Biochemist: The target is a KANL3/Tex30 alpha/beta hydrolase-like domain-containing protein.

Target sequence: MPAVVPASVGGERSFEEETGMSKQQAAKRTADHCAQLAQEHGWIWDAPTGPAANAPSTLILAHGAGAPMDSDFMNDIATRLAALGVGVLRFEFPYMAQRRVDGRRRPPNPQPKLLECWHGVHAAVRAGVSGRVAIGGKSMGGRMASVIADDVEADGLFCLGYPFYAAAKPEKPRVAHLAELRTPTLIVQGERDALGNREAVEGYKLSKAIDVHWVPTANHDLKPLKSSGLTVEACMQEIAGLMARRLIG

Starting minibinder sequence: MDYKKLKKLVEKMQDLPEEEQLKLMAKEAPLFSEEVRKIMIKMINAYEKGKLNDMIAFDFYEELYEEAEKN

A model of the two together, with the target as the first chain:
């Protein structure tokens, strides 16, 4: 029998009061639902592990323009997050899924199609998840997530190497919607990212909801210079830790 | 208007492999305004020069839609 539960500030109801489920039941339902989605669509579910206090936190994670959902980068970050207690569902945009099926190169879908896909994946996950559902991705995938984040009322947004501008057009940064973004956001950015280095990005007006975490000496793939004394392993573990603390607390 | 025509073109070509998409874009380019047509030609030229990777292709489609939405 639980002791007296402190009243929520501002009149908020507890997870169990709002959902009618224990946290253990919600975590099991989430895992079952996401595993089924992965099986049905050929997606990847990285089930969370770790401490027994399984708050149901789920991250939907999109790949970048030139790499699939199971690239080395995507595998590395997803497995680290799962080990920290964040469930990760990885999906592929239609052009990449078609490339996986027949090996035929197709350019990325135009933005309206990518956004349609993002909306659909988010709705499918949300339908069976009672806990927090955040969205994010590598490069293009994270940018597309940022476009829909407020509309879908995502519980968080994570951009890993945000492509602030096209390499050929650094004078046209993709920041207009970021100035008013309400979704709590973490952008993890390499200091030397060719699509948005520290000097350039610190000059942008970004919403107060956005925190930018700079990875010292790192490029667009968040890989530090060897001379920095930092390893990719240490950087990825730190990044996963920052993301998990935002989602789990 | 260019936006509606571009949307229909993209719907027609989106499931095709890249080379086939660009052939169809080239065929229909004369139906578009000068500014949209210029972007289509740049994208096709980049492909022919072996300089059209996935990120650049995405950037070209973004530019096409932005230009097509202008009036």
């Amino acid at each position: 029998m639980p002791a007296v539960v402190p009243a929520s500030v501002g009149g908020e109801r507890s997870f169990e009061e709002e959902t009618g489920m224990s946290k253990q039941q919600a975590a099991k339902r989430t895992a079952d639902h996401c595993a089924q989605l992965a099986q049905e669509h050929g997606w990847i579910w990285d089930a969370p592990t770790g401490p027994a206090a399984n708050a149901p936190s789920t991250l939907i994670l999109a790949h970048g323009a030139g790499a699939p959902m199971d690239s080395d980068f995507m595998n590395d970050i997803a497995t680290r997050l799962a080990a920290l207690g964040v469930g990760v569902l990885r999906f592929e945009f239609p052009y990449m899924a078609q490339r996986r099926v027949d090996g035929r190169r197709r350019p990325p879908n135009p933005q309206p199609k990518l956004l349609e896909c993002w909306h659909g994946v988010h709705a499918a996950v949300r339908a069976g998840v009672s806990g927090r559902v955040a969205i994010g991705g590598k490069s293009m995938g994270g940018r597309m997530a940022s476009v829909i984040a407020d509309d879908v009322e995502a519980d968080g947004l994570f951009c890993l190497g945000y492509p602030f501008y096209a390499a050929a057009k650094p004078e046209k940064p993709r920041v207009a919607h970021l100035a008013e973004l309400r979704t709590p956001t973490l952008i993890v950015q390499g200091e030397r990212d060719a699509l948005g280095n520290r000097e350039a990005v610190e000059g942008y007006k970004l919403s107060k909801a956005i925190d930018v975490h700079w990875v010292p000496t790192a490029n667009h793939d968040l890989k530090p210079l060897k001379s920095s004394g930092l390893t990719v392993e240490a950087c990825m573990q730190e990044i996963a830790g920052l993301m998990a603390r935002r989602l789990i607390g | 208007m260019d936006y509606k025509k571009l949307k229909k073109l993209v719907e027609k070509m989106q499931d095709l492999p890249e080379e086939e998409q660009l052939k169809l874009m080239a065929k229909e380019a004369p139906l578009f305004s000068e500014e949209v047509r210029k972007i289509m030609i740049k994208m096709i030229n980049a492909y022919e020069k072996g300089k059209l990777n996935d990120m650049i292709a995405f950037d070209f489609y973004e530019e096409l839609y932005e230009e097509a939405e202008k009036n």

Structural biologist: All structures and outcomes here are computed predictions, and none has been confirmed by experiment.

Biochemist: The first mutant changes the binder's Phe58 to Leu and Glu62 to Asn. What happens?

Structural biologist: Both sit in helix 4. Phe58 nestles against the target's Pro108, Leu114, Met140 and Met144, while Glu62 forms salt bridges with target Arg143 and Arg174. The modelled interface deteriorates sharply, so the starting design remains the baseline. No reliable binding arrangement emerges. Reduced hydrophobic packing and lost charge pairing could each contribute.

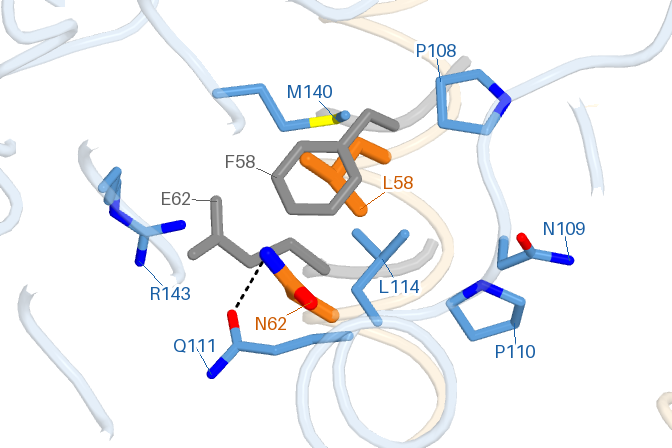
Phe58 to Leu and Glu62 to Asn, with old side chains gray, new ones orange, and target residues including Pro108, Leu114, Met140 and Arg143 blue. These views use one predicted model apiece and draw its polar contacts as dashes; some don't hold up in repeat predictions, and the text doesn't count them.

Biochemist: What about Gln21 to Met with Glu63 to Trp?

Structural biologist: Gln21, in helix 2, rests on target Pro107, and Glu63, in helix 4, pairs with target Lys169. Predicted binding is essentially unchanged, and the baseline stays. Neither new side chain keeps a steady hold on the target. Contacts shift elsewhere, and binder Gln14 may compensate by reaching target Pro110 and Lys113.

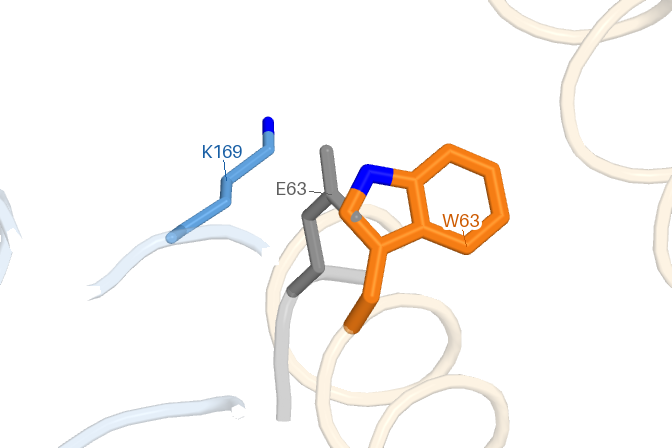
Glu63 to Trp beside target Lys169.

Biochemist: And Val10 to Ile?

Structural biologist: Val10, in helix 1, lies against target Pro110. The mutation is predicted to improve binding, and this mutant becomes the baseline. Ile10 touches the same proline, and its extra carbon probably gives a snugger fit against the nonpolar ring.

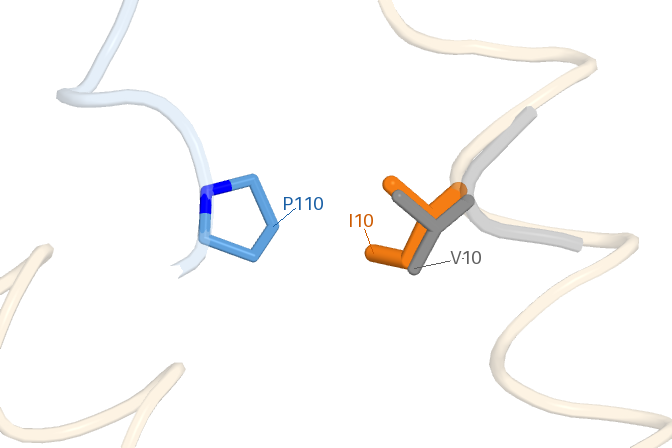
Val10 to Ile next to target Pro110.

Biochemist: How does Met55 to Glu with Tyr61 to Phe fare?

Structural biologist: These helix 4 residues contact target Leu195 and Pro107, respectively. The pair is computed to be unfavorable and is dropped. Phe61 still meets Pro107, but Glu55 leaves Leu195 for target Ala65. A carboxylate may be a poor partner for leucine, though this mutant cannot separate the mutations.

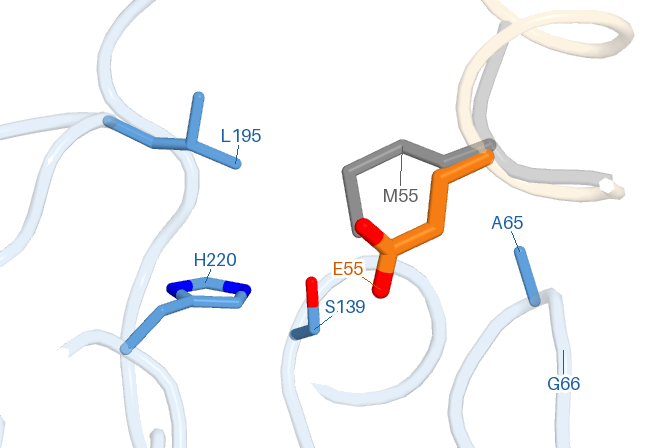
Met55 to Glu near target Ala65, Leu195 and His220.

Biochemist: Suppose we return Ile10 to Val and change Phe58 to Arg?

Structural biologist: Ile10 touches target Pro110, and Phe58 occupies the hydrophobic pocket around target Leu114 and Met140. This mutant is expected to be a much weaker binder and is discarded. Its placement on the target is uncertain. Besides undoing the earlier gain, it would put a positive charge in a greasy site near target Arg143, which is probably costly.

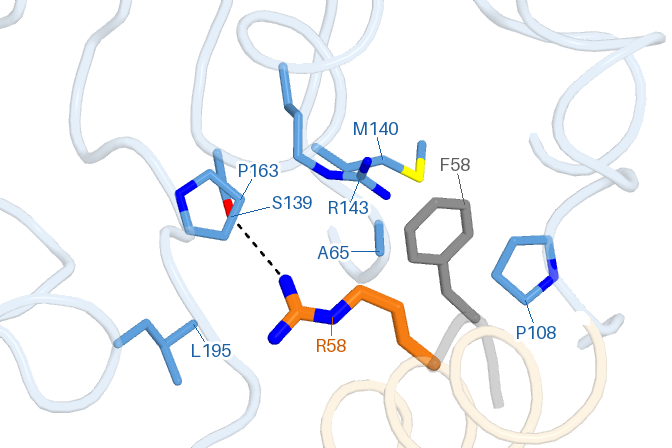
Phe58 to Arg amid target Pro108, Met140 and Arg143.

Biochemist: What of Leu16 to Val with Phe58 to Ile?

Structural biologist: Leu16, in a loop, only grazes target Arg106, while Phe58 fills its pocket. The modelled interface deteriorates, and the baseline holds. Val16 brushes target Arg104. Ile58 contacts target Ala65, Pro108 and Met140 but misses Leu114 and Met144, suggesting that the pocket needs reach as well as hydrophobicity, although Val16 may share the blame.

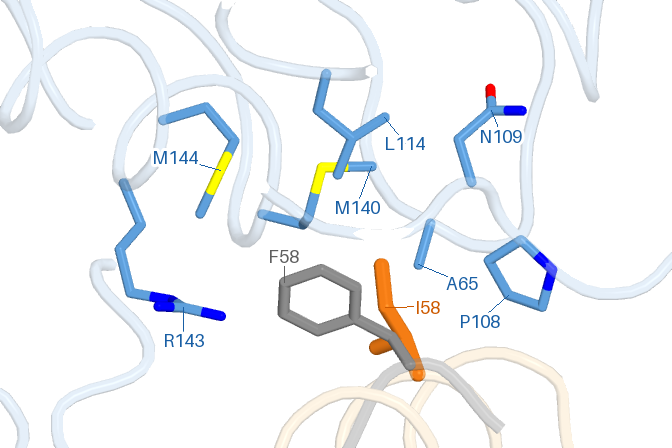
Phe58 to Ile with target Ala65, Pro108, Leu114, Met140 and Met144.

Biochemist: What does Met55 to Glu do alone?

Structural biologist: Met55 leans on target Leu195. Replacing it is predicted to impair binding, so methionine stays. Glu55 again contacts target Ala65 instead. This mutation is therefore enough to cause a loss without Tyr61 to Phe, probably because it trades nonpolar packing for a poorly accommodated charge.

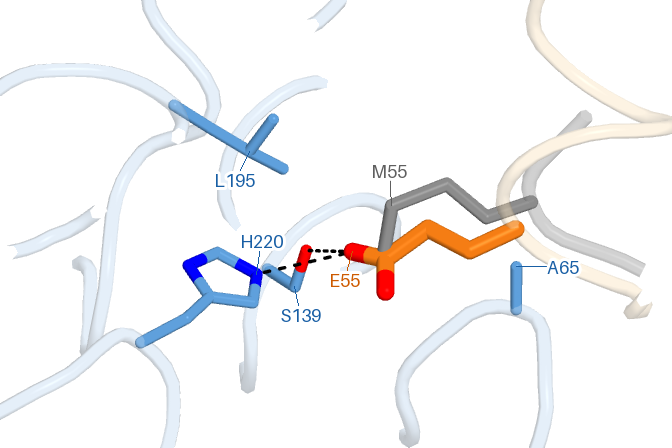
Met55 to Glu among target Ala65, Ser139, Leu195 and His220.

Biochemist: And Asp59 to Val together with Tyr61 to Met?

Structural biologist: Asp59, in helix 4, touches target Ala166 and forms a salt bridge with Arg174, while Tyr61 rests on target Pro107. The computed effect is about neutral, and neither is adopted. Val59 retains the Ala166 contact, and Met61 skims target Pro108 and Pro110. Binder Glu66 now pairs with Arg174, which may offset the lost bridge.

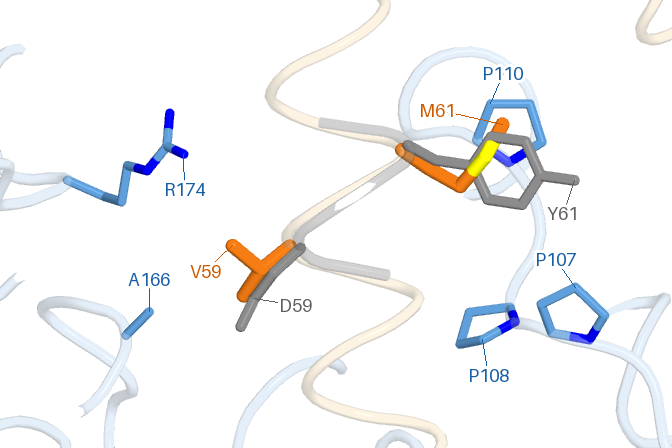
Asp59 to Val and Tyr61 to Met with target Pro107, Pro108, Pro110, Ala166 and Arg174.

Biochemist: What follows from Glu63 to Tyr?

Structural biologist: Glu63 pairs with target Lys169. The mutant is expected to be a weaker binder and is set aside. Tyr63 lies against target Ala166 and Lys169 without the salt bridge. Yet the tryptophan mutant also lost that bridge and held level, alongside Gln21 to Met, so lost charge pairing may not be the whole explanation.

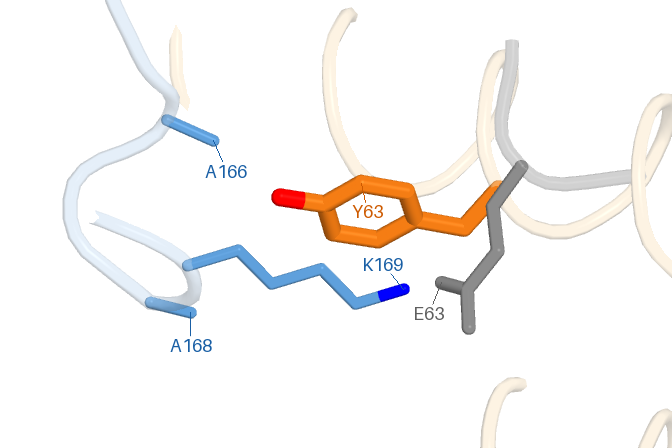
Glu63 to Tyr near target Ala166, Ala168 and Lys169.

Biochemist: How about Glu18 to Asp plus Tyr65 to Glu?

Structural biologist: Glu18, in helix 2, holds target Arg105 through a backbone hydrogen bond, packing and a salt bridge, and also touches Pro107. Tyr65, in helix 4, covers target Pro110. The combination is computed to be unfavorable and is not kept. Asp18 preserves the Arg105 interactions but exchanges Pro107 for target Arg106, and Glu65 hardly reaches Pro110. Poorer coverage of either proline could explain the decline.

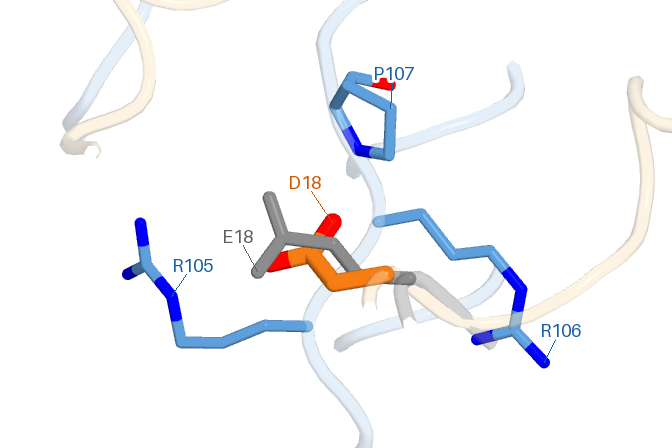
Glu18 to Asp alongside target Arg105, Arg106 and Pro107.

Biochemist: What happens with Phe58 to Ser?

Structural biologist: The phenyl ring spans target Pro108, Leu114, Met140 and Met144. The mutation is predicted to impair binding severely, so Phe58 stays. Serine keeps only the Pro108 contact. Here the loss belongs to position 58 alone, and a small polar side chain presumably leaves the pocket largely unfilled.

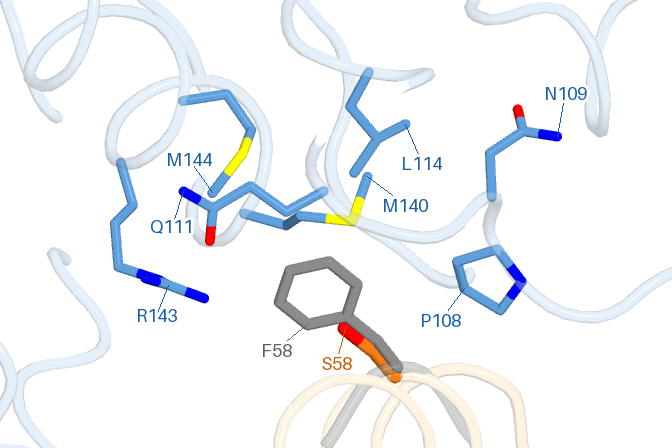
Phe58 to Ser with target Pro108, Leu114, Met140 and Met144.

Biochemist: And Glu11 to Asp with Asn53 to Asp?

Structural biologist: Glu11, in helix 1, has no lasting target contact, and Asn53, in the loop before helix 4, just brushes target Arg105. The modelled interface improves, and both mutations enter the baseline. The contacts stay as they were and do not explain the gain. Added negative charge near Arg105 might help, but neither mutation can be credited separately.

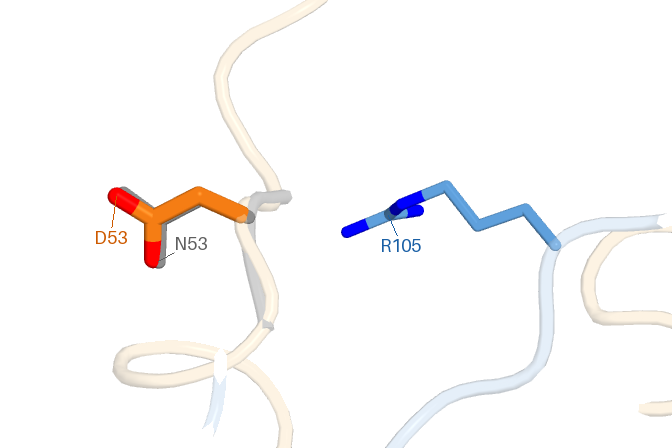
Asn53 to Asp near target Arg105.

Biochemist: What does Tyr61 to Phe do by itself?

Structural biologist: Tyr61 sits against target Pro107. Predicted binding holds about level, and the baseline keeps tyrosine. Phe61 contacts target Pro107 and Pro110, which suggests that the hydroxyl adds little on this nonpolar surface.

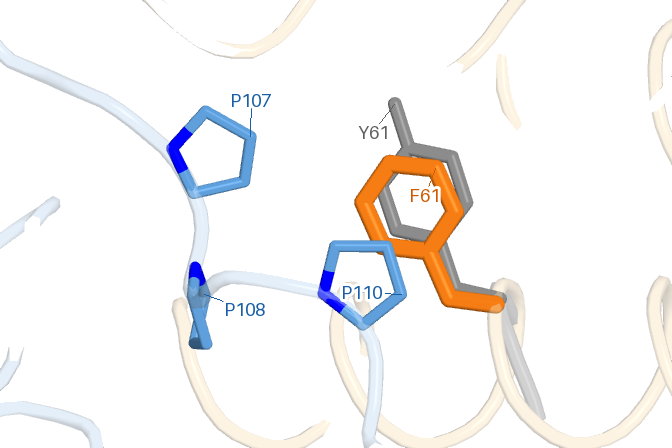
Tyr61 to Phe beside target Pro107, Pro108 and Pro110.

Biochemist: What comes of Pro17 to Asp with Met43 to Asn?

Structural biologist: Pro17, in the loop before helix 2, rests on target Arg104, while Met43, in helix 3, makes no consistent target contact. The pair is computed to be strongly unfavorable and is rejected. Asp17 adds a salt bridge to Arg104, but binder Asp15 loses its backbone hydrogen bond to target Arg106, and Phe58 loses target Met144. Removing proline may loosen the loop, or Asn43 may disturb the binder's own packing.

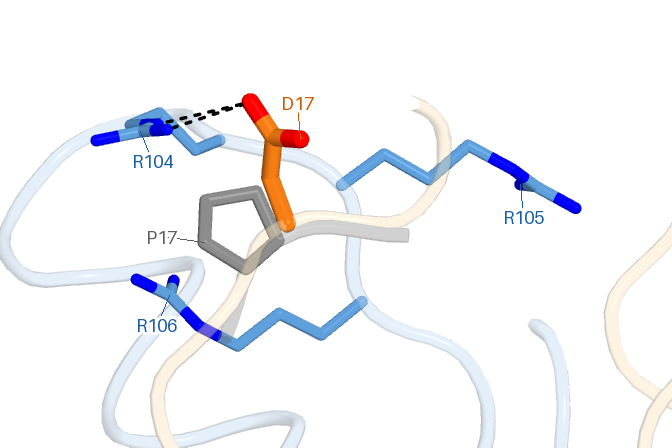
Pro17 to Asp with target Arg104, Arg105 and Arg106.

Biochemist: And Pro17 to Tyr combined with Phe58 to Ser?

Structural biologist: Pro17 contacts target Arg104, and Phe58 sits in the hydrophobic pocket. The modelled interface deteriorates greatly, leaving the baseline in place. Tyr17 lies against target Arg104 and Arg106, but binder Asp15 and Glu18 lose their backbone hydrogen bonds to the target. Ser58 again touches only target Pro108. Serine alone was already very damaging, so the tyrosine's share is unclear.

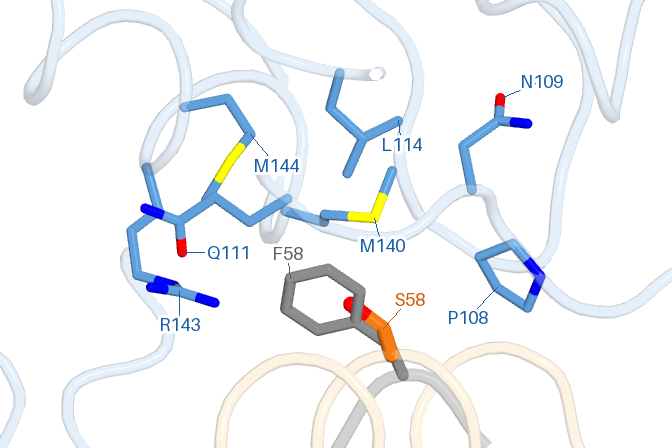
Phe58 to Ser amid target Pro108, Leu114, Met140 and Met144.

Biochemist: How does Asp59 to Gly with Glu66 to Asp turn out?

Structural biologist: In helix 4, Asp59 engages target Ala166 and Arg174, and Glu66 grazes target Lys172. This mutant is expected to be a far weaker binder and is dropped. Gly59 has no stable target contact, although Asp66 pairs with Arg174. The valine mutant tolerated a similar handover of the bridge, so lost Ala166 packing or a less stable helix seems likelier. Both new residues form helices less readily than those they replace.

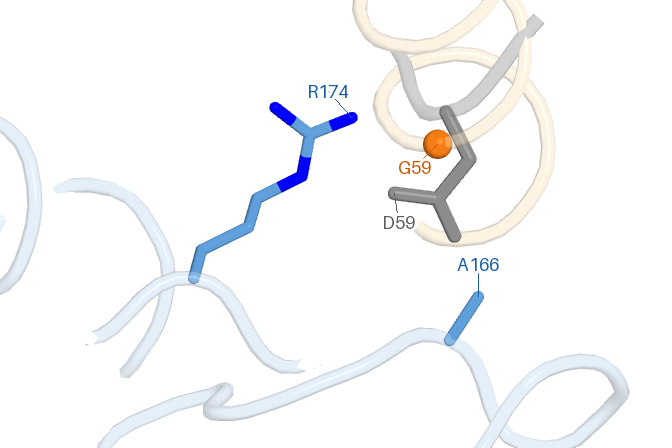
Asp59 to Gly near target Ala166 and Arg174.

Biochemist: What about Lys12 to Glu and Glu35 to Asp?

Structural biologist: Lys12 is in helix 1 and Glu35 in helix 3, and neither steadily touches the target. Together the mutations are predicted to improve binding, and they join the baseline. The new residues make no steady contacts either, so the cause is unclear. A more negative binder may suit this arginine-rich site at a distance.

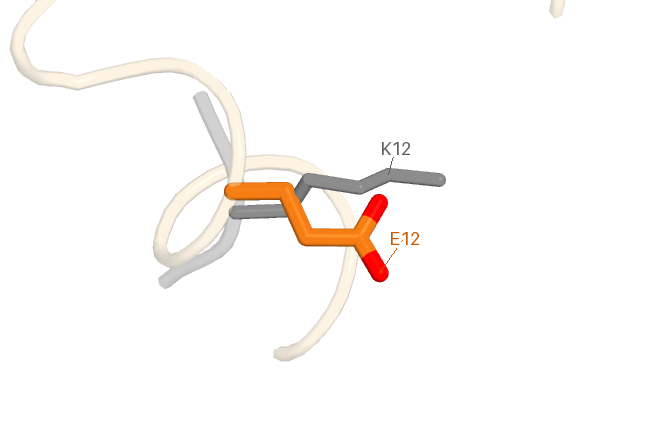
Lys12 to Glu, with no target residue close enough to be drawn.

Biochemist: And Pro17 to Glu with Asp54 to Gln?

Structural biologist: Pro17 meets target Arg104. Asp54, in helix 4, tucks against target Ala65, Gly66 and Pro108 and forms salt bridges with Arg99 and Arg105. The mutant is computed to be highly unfavorable and is not retained. Glu17 scarcely reaches Arg104, Gln54 keeps only Gly66, and the backbone hydrogen bonds from binder Asp15 and Glu18 to the target disappear. Neutralizing Asp54 and loosening the loop are both plausible causes.

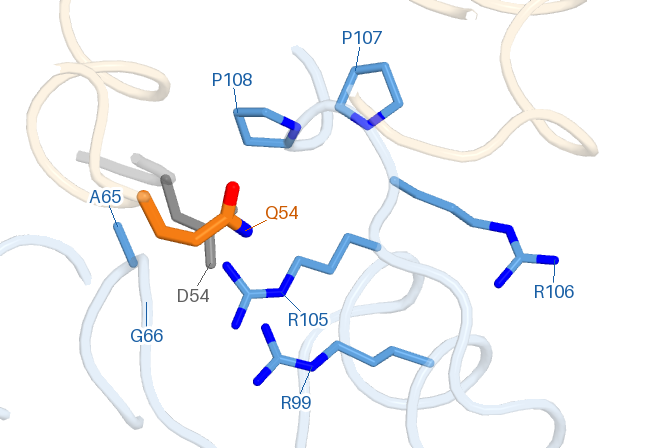
Asp54 to Gln among target Ala65, Gly66, Arg99, Arg105 and Pro108.

Biochemist: Which design is best overall?

Structural biologist: The one carrying Val10 to Ile, Glu11 to Asp, Lys12 to Glu, Glu35 to Asp and Asn53 to Asp. It is expected to be a much stronger binder than the start, and its interface is modelled with confidence.

Final sequence: MDYKKLKKLIDEMQDLPEEEQLKLMAKEAPLFSEDVRKIMIKMINAYEKGKLDDMIAFDFYEELYEEAEKN

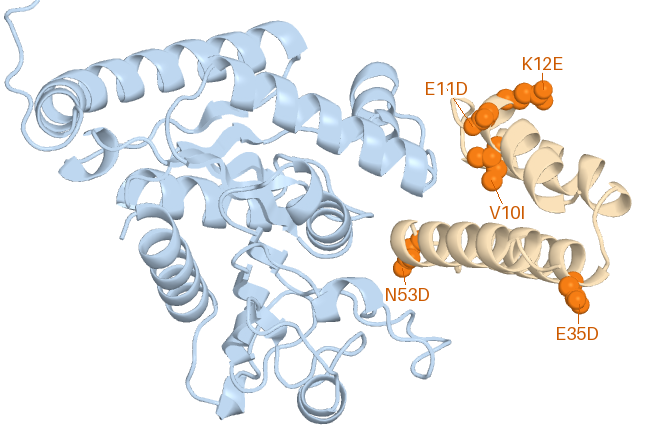
The final complex, with the target pale blue, the binder pale orange and side chains that differ from the start as orange spheres.

Biochemist: So what does this target want from a binder?

Structural biologist: The predictions favor a hydrophobic center bordered by acidic residues. The clearest preference is for phenylalanine at binder position 58, against target Pro108, Leu114 and Met140. Around it they favor Ile10 on target Pro110 and nonpolar Met55 on target Leu195. Binder rings at 61 and 65 cover target prolines, with either tyrosine or phenylalanine serving at 61.

Among the binder's acids, Glu18 pairs with target Arg105, Asp54 with Arg99 and Arg105, Asp59 with Arg174, Glu62 with Arg143 and Arg174, and Glu63 with Lys169. The bridges from 59 and 63 appear dispensable in some combinations. Extra negative charge outside the main contacts may help, but glutamate at 55 is disfavored, as is tyrosine at 63.

The predictions also argue against a small or charged residue at 58. From paired mutations only, they caution against glycine at 59, neutralizing Asp54, and replacing Pro17, whose neighbors make backbone hydrogen bonds to the target's arginine-rich loop.